Mutations in an antibody Fv against a Streptomyces LuxR-type regulator

The target is a LuxR C-terminal-related transcriptional regulator from Streptomyces, shown here as a chain that may be one domain of the protein. Domains of this family typically bind DNA through a helix-turn-helix.

Target sequence: MSRPGGRLTAHQLDLLRRFAAGETIQQIAVRDRVAASNVGKTAARLRARLGAKSLPHAVDIGHRLGLLGDER

The binder is an antibody Fv, a heavy chain (HC) paired with a light chain (LC), each numbered sequentially from its own first residue.

Starting design: VH: EVKLVESGGGLVQPGGSRKLSCAASGFTFSSHLMAWVRQAPGKGPEWVAFITNDGSYKYYADTVTGRFTISRENAKNTLYLEMSSLRSEDTAMYYCARYYQEGYGRGLLDYWGQGTSVTVSS VL: DVVMTQTPLSLPVSLGDQASISCRSSQSLVGSSGITYLHWYLQKPGQSPKLLIYKASNRASGVPDRFSGSGSGTDFTLKISRVEAEDLGVYFCSQYFQEPDTFGGGTKLEIK

A model of the two together, with the target as the first chain:
């Protein structure tokens, strides 16, 4: 992974979009049939790739980078 | 080697009850969400239920809701399916299956047991 | 529910033949990230289904390279370049793009 704002993997991008849509770690875990701790680990890696301090911060960065379609 | 061994099937009358068991070995059972999937003769598989790795969430297909209960005992590496109010359309081979937990496997069932047969007939 | 339709229902072959099995979904299985939520299983006679291909084109561990999956959107194909005796059985496609998980009705690969 390059510096913050670099390319996200397809999985990380999917996860970011789901957080932006308001899904929680637990909701994602149940829907995807994976352990919540695994979703949490992927979320942590996503935050690191974006240089984000939190998931809401990661969503904000995603909007600024045009990764989320910027729909209102 | 991953092993999932189902037991508890057999012949049952309509309206009857059965409890299926699935013994797991060869992997960390408590780290995997688990499912029951059934297959009627000559048909494709049909998902029945899943349970989260800690047992905190349980979900059922509409065709079995209110009649079936999924549960697990992580200390015994065992998954269960309690079935009640059985009907002829519940006749199937019942498989225990585990969800893939590495990477992005969204709903992927990567290992299935050998199955136990449930036949509901009068 | 997403309906998965497989063709043909039965595919008679001679050993060494190439085989092609089709799966069509009632709606696109491609997510916004480009991931395709289509999987293939092989159920050999008297056995349970075993994972063969995941996410349309990725072979599961231990699956020979004579198996390949392709397709996108709603139309998917499983190909076997040279059929061997251990490949006989029923092939199922499945999806989990939208709850609930649904499976195709199967394609039986059998000897002529």
């Amino acid at each position: 992974m390059s510096r913050p704002g670099g390319r996200l993997t397809a999985h990380q991008l999917d996860l970011l979009r789901r957080f932006a849509a308001g899904e929680t770690i637990q909701q994602i875990a149940v829907r995807d049939r994976v352990a919540a701790s695994n979703v949490g680990k992927t979320a942590a890696r996503l935050r690191a790739r974006l240089g984000a301090k939190s998931l809401p911060h990661a969503v904000d960065i995603g909007h600024r980078l045009g990764l989320l379609g910027d729909e209102r | 080697e991953v092993k999932l061994v189902e037991s508890g099937g057999g012949l049952v009358q309509p309206g009857g009850s059965r409890k299926l068991s699935c013994a797991a070995s060869g992997f960390t059972f408590s780290s995997h969400l688990m499912a029951w999937v059934r297959q009627a003769p000559g048909k494709g598989p049909e998902w029945v239920a899943f349970i989260t790795n800690d047992g905190s969430y349980k979900y059922y297909a509409d065709t079995v809701t209110g009649r079936f209960t999924i549960s697990r005992e992580n200390a015994k590496n065992t998954l269960y399916l309690e079935m009640s109010s059985l009907r002829s359309e519940d006749t199937a081979m019942y498989y225990c299956a585990r969800y893939y937990q590495e990477g992005y496997g969204r709903g992927l069932l990567d290992y299935w047991g050998q199955g136990t047969s449930v036949t509901v007939s009068s | 529910d997403v309906v998965m339709t497989q063709t043909p229902l039965s595919l008679p072959v001679s050993l060494g033949d190439q085989a092609s099995i089709s799966c069509r979904s009632s709606q696109s299985l491609v997510g916004s990230s480009g991931i395709t939520y289509l999987h293939w299983y092989l159920q050999k006679p008297g056995q349970s289904p075993k994972l063969l291909i995941y996410k349309a084109s990725n072979r599961a561990s231990g699956v020979p390279d004579r198996f390949s999956g392709s397709g996108s959107g709603t139309d998917f194909t499983l190909k076997i370049s040279r059929v061997e005796a251990e490949d006989l059985g029923v092939y199922f496609c499945s999806q989990y793009f939208q709850e609930p998980d649904t499976f195709g009705g199967g394609t039986k690969l059998e000897i002529k």

Every structure and every verdict on binding below is computed, with no laboratory measurement behind it.

In the starting model, the antibody sits over several target helices and the loop running from target Arg33 to Ala35. HC Leu33 and Phe50 pack against this region, with Phe50 also touching target Val30. HC Tyr57 and Tyr59 lie against Val30 too, and HC Asn53 rests on Ala35. From the third heavy-chain loop, Tyr99 packs on and hydrogen-bonds to target Arg33, the Gln101 side chain hydrogen-bonds to the target backbone at Arg33 and Ala35, Arg106 forms a salt bridge with target Asp32, and Gly107 pairs with Asp32 backbone to backbone. On the light chain, Glu99 and Asp101 both form salt bridges with Arg33, Tyr96 contacts Arg31 and Arg33, and Ser32 and Ser33 sit near target Arg17 and Asp14.

What happens if the leucine in the first heavy-chain loop becomes glycine, HC L33G? Predicted binding is much weaker, and the starting design remains the best design so far. Leu33 packs on target Arg33, Val34 and Ala35. The model of the mutant is too uncertain to show what replaces those contacts, but glycine has no side chain to pack with, which probably explains much of the loss.

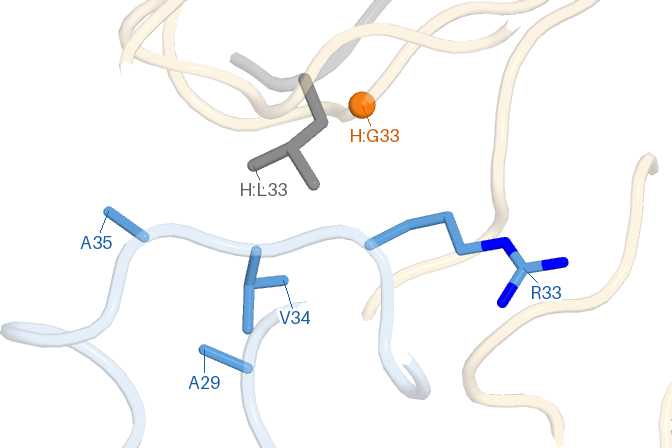
Close-up of HC L33G, with the old side chain in gray, the new one in orange and target residues Ala29, Arg33, Val34 and Ala35 in blue. These views use one predicted model apiece and draw its polar contacts as dashes; some don't hold up in repeat predictions, and the text doesn't count them.

Can a large aromatic residue stand in for the arginine in the third heavy-chain loop, HC R106W? Predicted binding is reduced, so Arg106 stays. This arginine packs on target Asp32 and forms a salt bridge with it, although target Arg18, of like charge, is close by. Tryptophan carries no charge to answer Asp32, a likely reason for the drop. Its own contacts cannot be read with confidence.

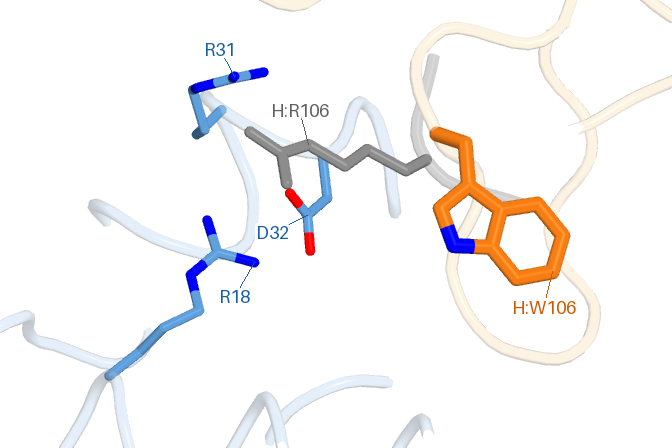
Close-up of HC R106W with target residues Arg18, Arg31 and Asp32.

How does the second heavy-chain loop respond to a smaller hydrophobic residue, HC F50V? The mutation is expected to reduce affinity, and Phe50 is kept. Phe50 packs on target Val30 and Arg33. Valine is also hydrophobic, but it is smaller and has no aromatic ring, so it presumably covers less of this surface. The mutant's placement is not reliable enough to check.

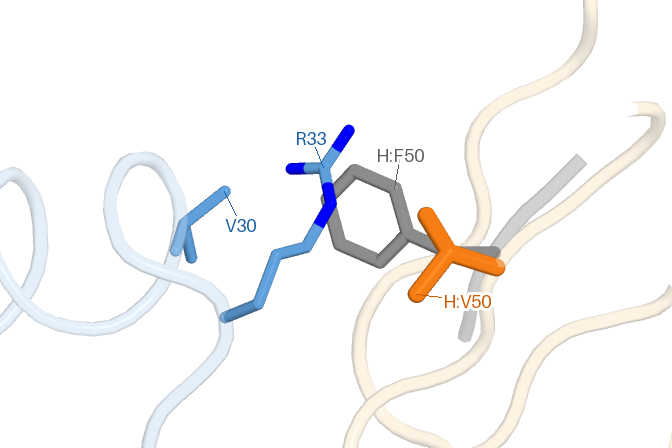
Close-up of HC F50V with target residues Val30 and Arg33.

What does a negative charge do in the first light-chain loop, in LC S33D? Predicted binding is improved, and the mutant becomes the best design so far. The contacts do not explain why. Asp33 still packs on target Asp14, now with two like charges close together. Neighboring LC Ser32 gains a hydrogen bond to Asp14, but elsewhere HC Tyr59 loses its packing on Val30, HC Tyr99 its hydrogen bond to Arg33, and LC Tyr96 its hydrogen bond to the backbone of Arg31.

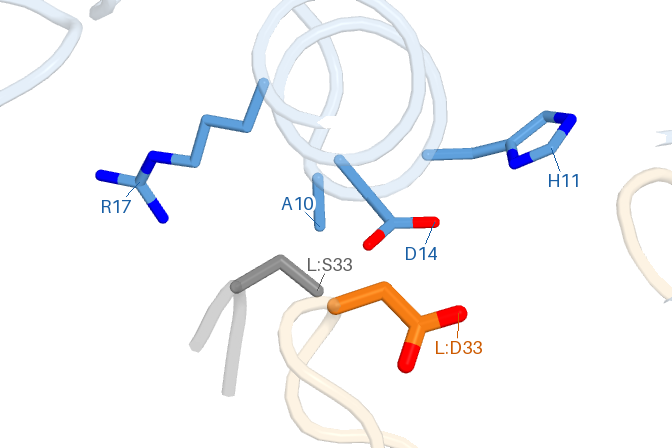
Close-up of LC S33D with target residues Ala10, His11, Asp14 and Arg17.

What if four contact residues are trimmed at once, HC F50L + HC Y99F + LC Y96F + LC D101A? The combination is predicted to be severely damaging, and none of it is carried forward. Before the change, Phe50 packs on target Val30 and Arg33, both tyrosines pack on Arg33, and LC Asp101 forms a salt bridge with Arg33. Alanine cannot make that salt bridge, which may contribute, but the four mutations arrive together and the mutant's contacts are unclear, so the loss cannot be shared out among them.

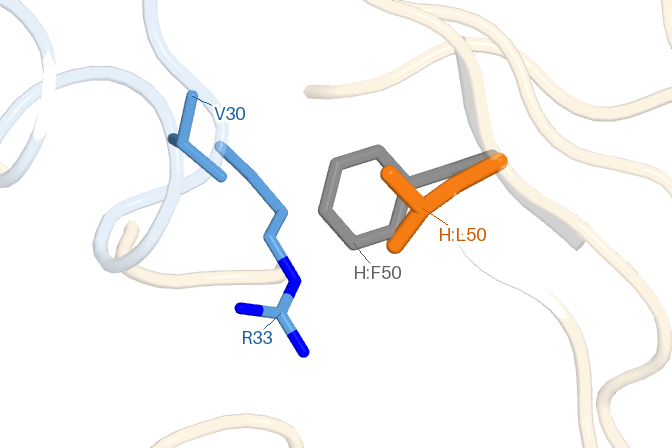
Close-up of HC F50L, laid onto the earlier design's pose, with target residues Val30 and Arg33.

Does the third heavy-chain loop accept a longer, charged residue in HC Q101R? Predicted binding falls sharply, and Gln101 is retained. In the best design so far, it packs on target Val34 and hydrogen-bonds to Asn38. Arginine is bulkier and positively charged, and a likely problem is that it does not fit where the neutral glutamine does. The model gives no dependable view of its new contacts.

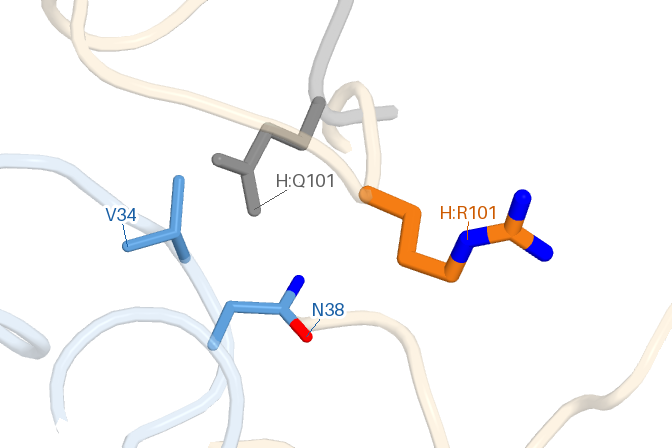
Close-up of HC Q101R with target residues Val34 and Asn38.

Is a hydrophobic side chain enough at the tyrosine near the start of that loop, HC Y99L? This mutant is predicted to bind far more weakly, so Tyr99 stays. At this stage, Tyr99 packs on target Arg33 without a hydrogen bond. Leucine keeps some bulk but loses the aromatic ring, whose broad face probably suits the arginine side chain. No trustworthy contacts can be assigned to the leucine.

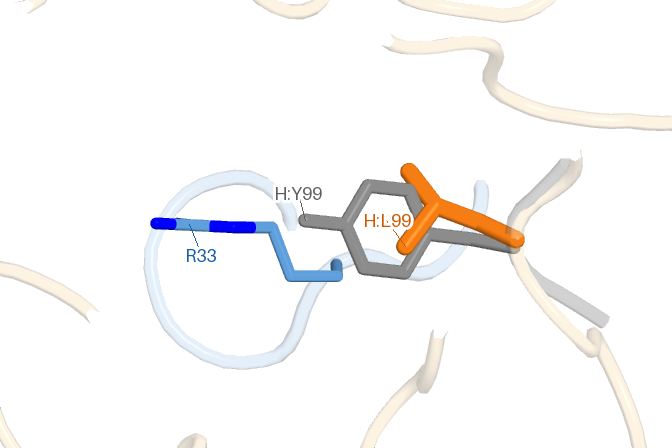
Close-up of HC Y99L with target residue Arg33.

What follows from replacing a polar residue with a hydrophobic one in the second heavy-chain loop, HC N53V? Predicted binding is weaker, and the best design so far does not change. Like Asn53, Val53 packs on target Ala35. The model even gains packing of HC Tyr59 on Val30 and a salt bridge between HC Arg106 and Asp14. The listed contacts therefore do not account for the result, though the loss of asparagine's polarity may matter.

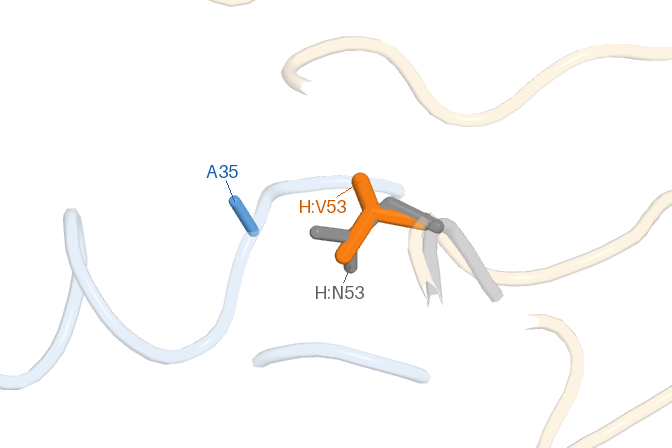
Close-up of HC N53V with target residue Ala35.

Is there room for a side chain at the glycine late in the third heavy-chain loop, HC G107L? The mutation is predicted to be highly damaging, and Gly107 is kept. Gly107 shares a backbone-to-backbone hydrogen bond with target Asp32. Leucine adds bulk where there was none, which probably disturbs this close approach, although the mutant's pose is too uncertain to confirm it.

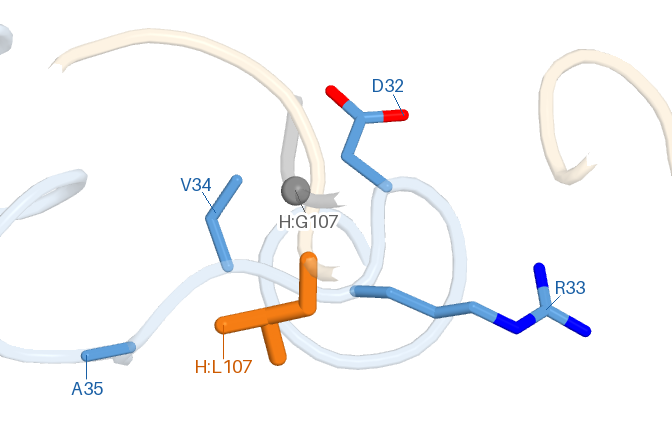
Close-up of HC G107L with target residues Asp32, Arg33, Val34 and Ala35.

Can the second heavy-chain loop do without one of its tyrosines, as in HC Y57Q? The change is predicted to be advantageous, and Gln57 is carried forward. Tyr57 packs on target Val30, whereas Gln57 only grazes Gln26 and Val30. Meanwhile, HC Tyr59 regains its packing on Val30. That may compensate for the lost contact, but it does not clearly explain a net gain.

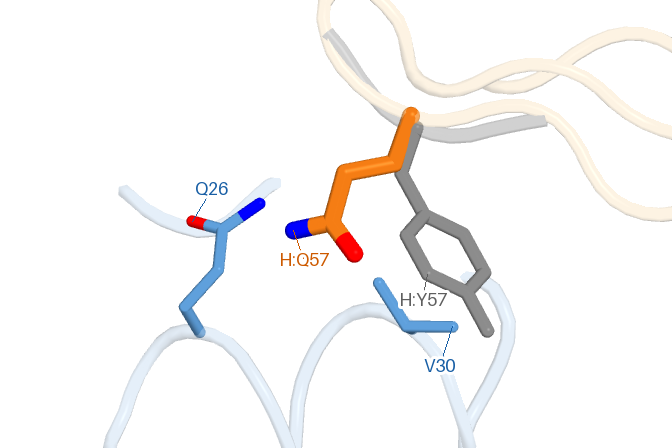
Close-up of HC Y57Q with target residues Gln26 and Val30.

How does a group spread over both chains behave, HC S56K + HC Y59F + LC S32R + LC E99V? Together the four mutations are expected to enhance affinity, and all are carried forward. Lys56 makes no lasting contact, where Ser56 had only a marginal one with target Gln26. Phe59 packs on Val30 as Tyr59 did. LC Arg32 gives up serine's hydrogen bond to Asp14 and packs on Arg17 despite their like charges. LC Val99 replaces a salt bridge to Arg33 with packing on Arg31 and Arg33, and the backbone of LC Tyr96 gains a hydrogen bond to Arg33. Nothing here separates the four contributions.

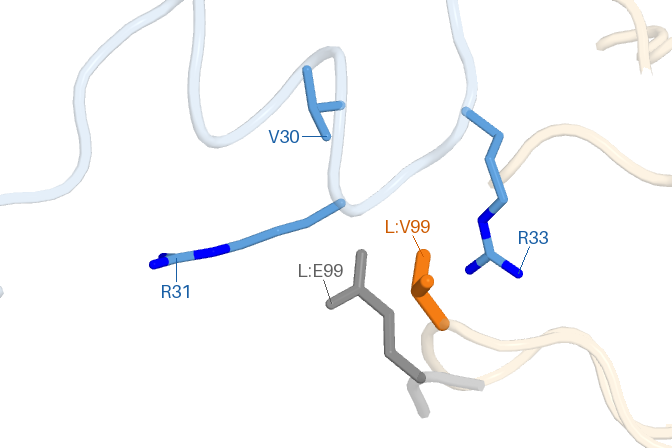
Close-up of LC E99V with target residues Val30, Arg31 and Arg33.

Does a slightly longer acid serve as well in the third light-chain loop, LC D101E? Predicted binding is reduced, and Asp101 remains. Both acids form a salt bridge with target Arg33, and the glutamate mutant also gains packing of HC Tyr104 on Thr42. Charge alone is evidently not the whole story in the model; the longer side chain may simply fit less well.

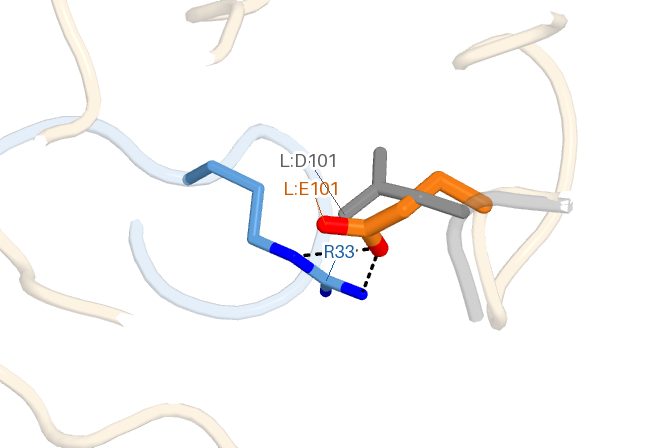
Close-up of LC D101E with target residue Arg33.

What if the glycine beside target Asp32 becomes proline, HC G107P? The prediction is a large loss of binding, and Gly107 stays again. Its backbone hydrogen bond to Asp32 is the contact at stake. Proline, like leucine, adds bulk at this position, and that is a plausible shared reason for both losses. Here too, the mutant's contacts cannot be resolved.

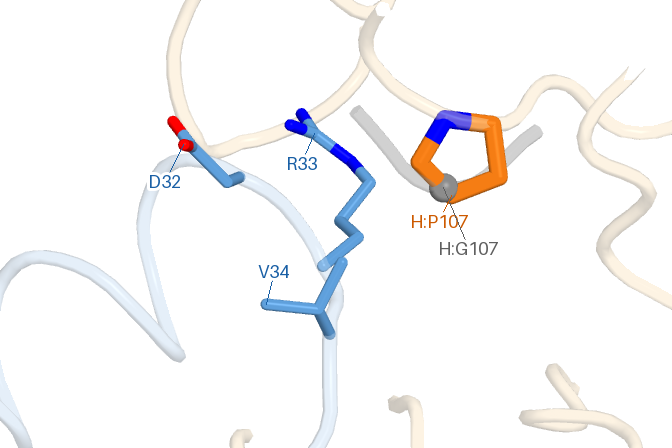
Close-up of HC G107P with target residues Asp32, Arg33 and Val34.

How does a larger branched hydrophobic residue fare in the second heavy-chain loop, HC N53I? It is expected to reduce affinity, so Asn53 is retained. Ile53 still packs on target Ala35, and the backbone of LC Gln98 gains a hydrogen bond to Arg33. As with valine, contacts alone do not show the cause, but both replacements remove the polar group of asparagine.

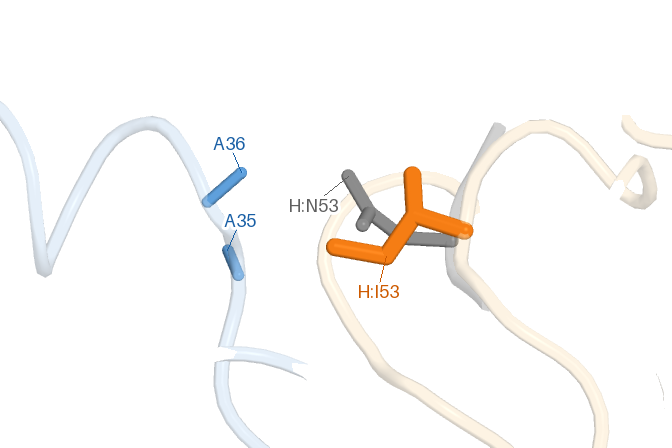
Close-up of HC N53I with target residues Ala35 and Ala36.

Can phenylalanine take over from the arginine facing target Asp32, HC R106F? Predicted binding is far weaker, and Arg106 is kept. The salt bridge to Asp32 disappears, leaving Phe106 with only slight contact with Asp32 and Val34. HC Leu33 gains packing on Ala35, and the Gln101 side chain gains hydrogen bonds to the backbone of Arg33 and Ala35, but Gln101 loses Asn38 and Asn53 loses Ala35. The missing positive charge is the likeliest common thread with tryptophan.

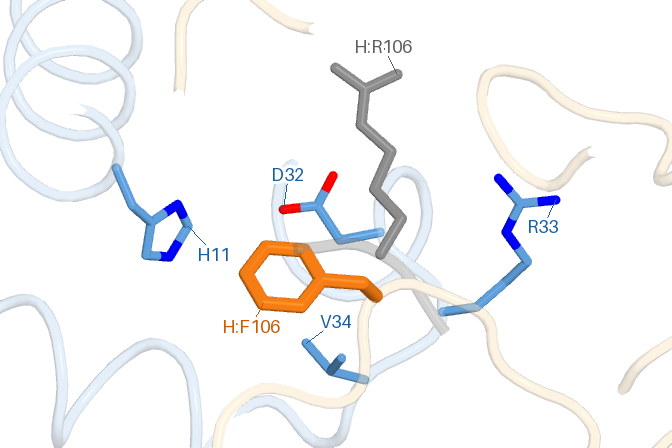
Close-up of HC R106F with target residues His11, Asp32, Arg33 and Val34.

The overall best design therefore combines HC S56K + HC Y57Q + HC Y59F with LC S32R + LC S33D + LC E99V. Its predicted binding is much stronger than that of the starting design, and its modelled interface is held with moderate confidence.

Final design: VH: EVKLVESGGGLVQPGGSRKLSCAASGFTFSSHLMAWVRQAPGKGPEWVAFITNDGKQKFYADTVTGRFTISRENAKNTLYLEMSSLRSEDTAMYYCARYYQEGYGRGLLDYWGQGTSVTVSS VL: DVVMTQTPLSLPVSLGDQASISCRSSQSLVGRDGITYLHWYLQKPGQSPKLLIYKASNRASGVPDRFSGSGSGTDFTLKISRVEAEDLGVYFCSQYFQVPDTFGGGTKLEIK

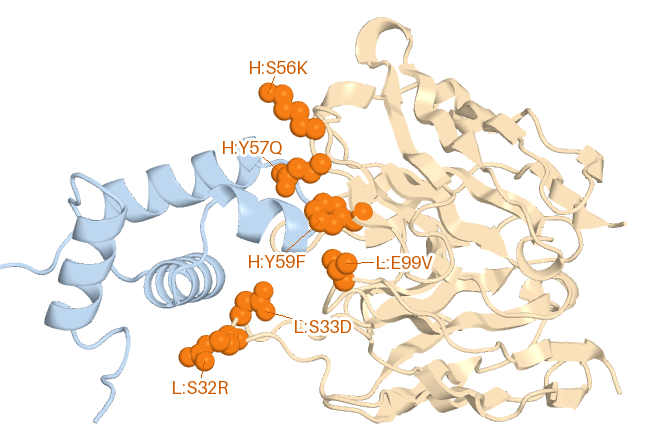
The whole final complex, with the target in pale blue, the binder in pale orange and the side chains that differ from the start as orange spheres.

What does this target want from a binder? The predictions favor a heavy chain that keeps Leu33 for hydrophobic packing near target Arg33 and Val34, a full aromatic ring at Phe50 against Val30 and Arg33, and Tyr99 against Arg33. They favor neutral, polar residues at Asn53 and Gln101, a positive charge at Arg106 to meet Asp32, and glycine at 107, where both side chains tried are costly. On the light chain, they favor the shorter acid, Asp101, facing Arg33.

Other positions look more adjustable. Gln57 and LC Asp33 each improve the prediction alone, though the contacts do not say why. HC Lys56, HC Phe59, LC Arg32 and LC Val99 are favored only as a group. The changes to avoid are those that strip the packing from Leu33 or Phe50, remove the charge from Arg106, add bulk at Gly107, or make Asn53 hydrophobic. A final caution is that a preserved contact does not guarantee a preserved prediction: Asn53 and LC Asp101 both have replacements that keep the listed contact and still fare worse.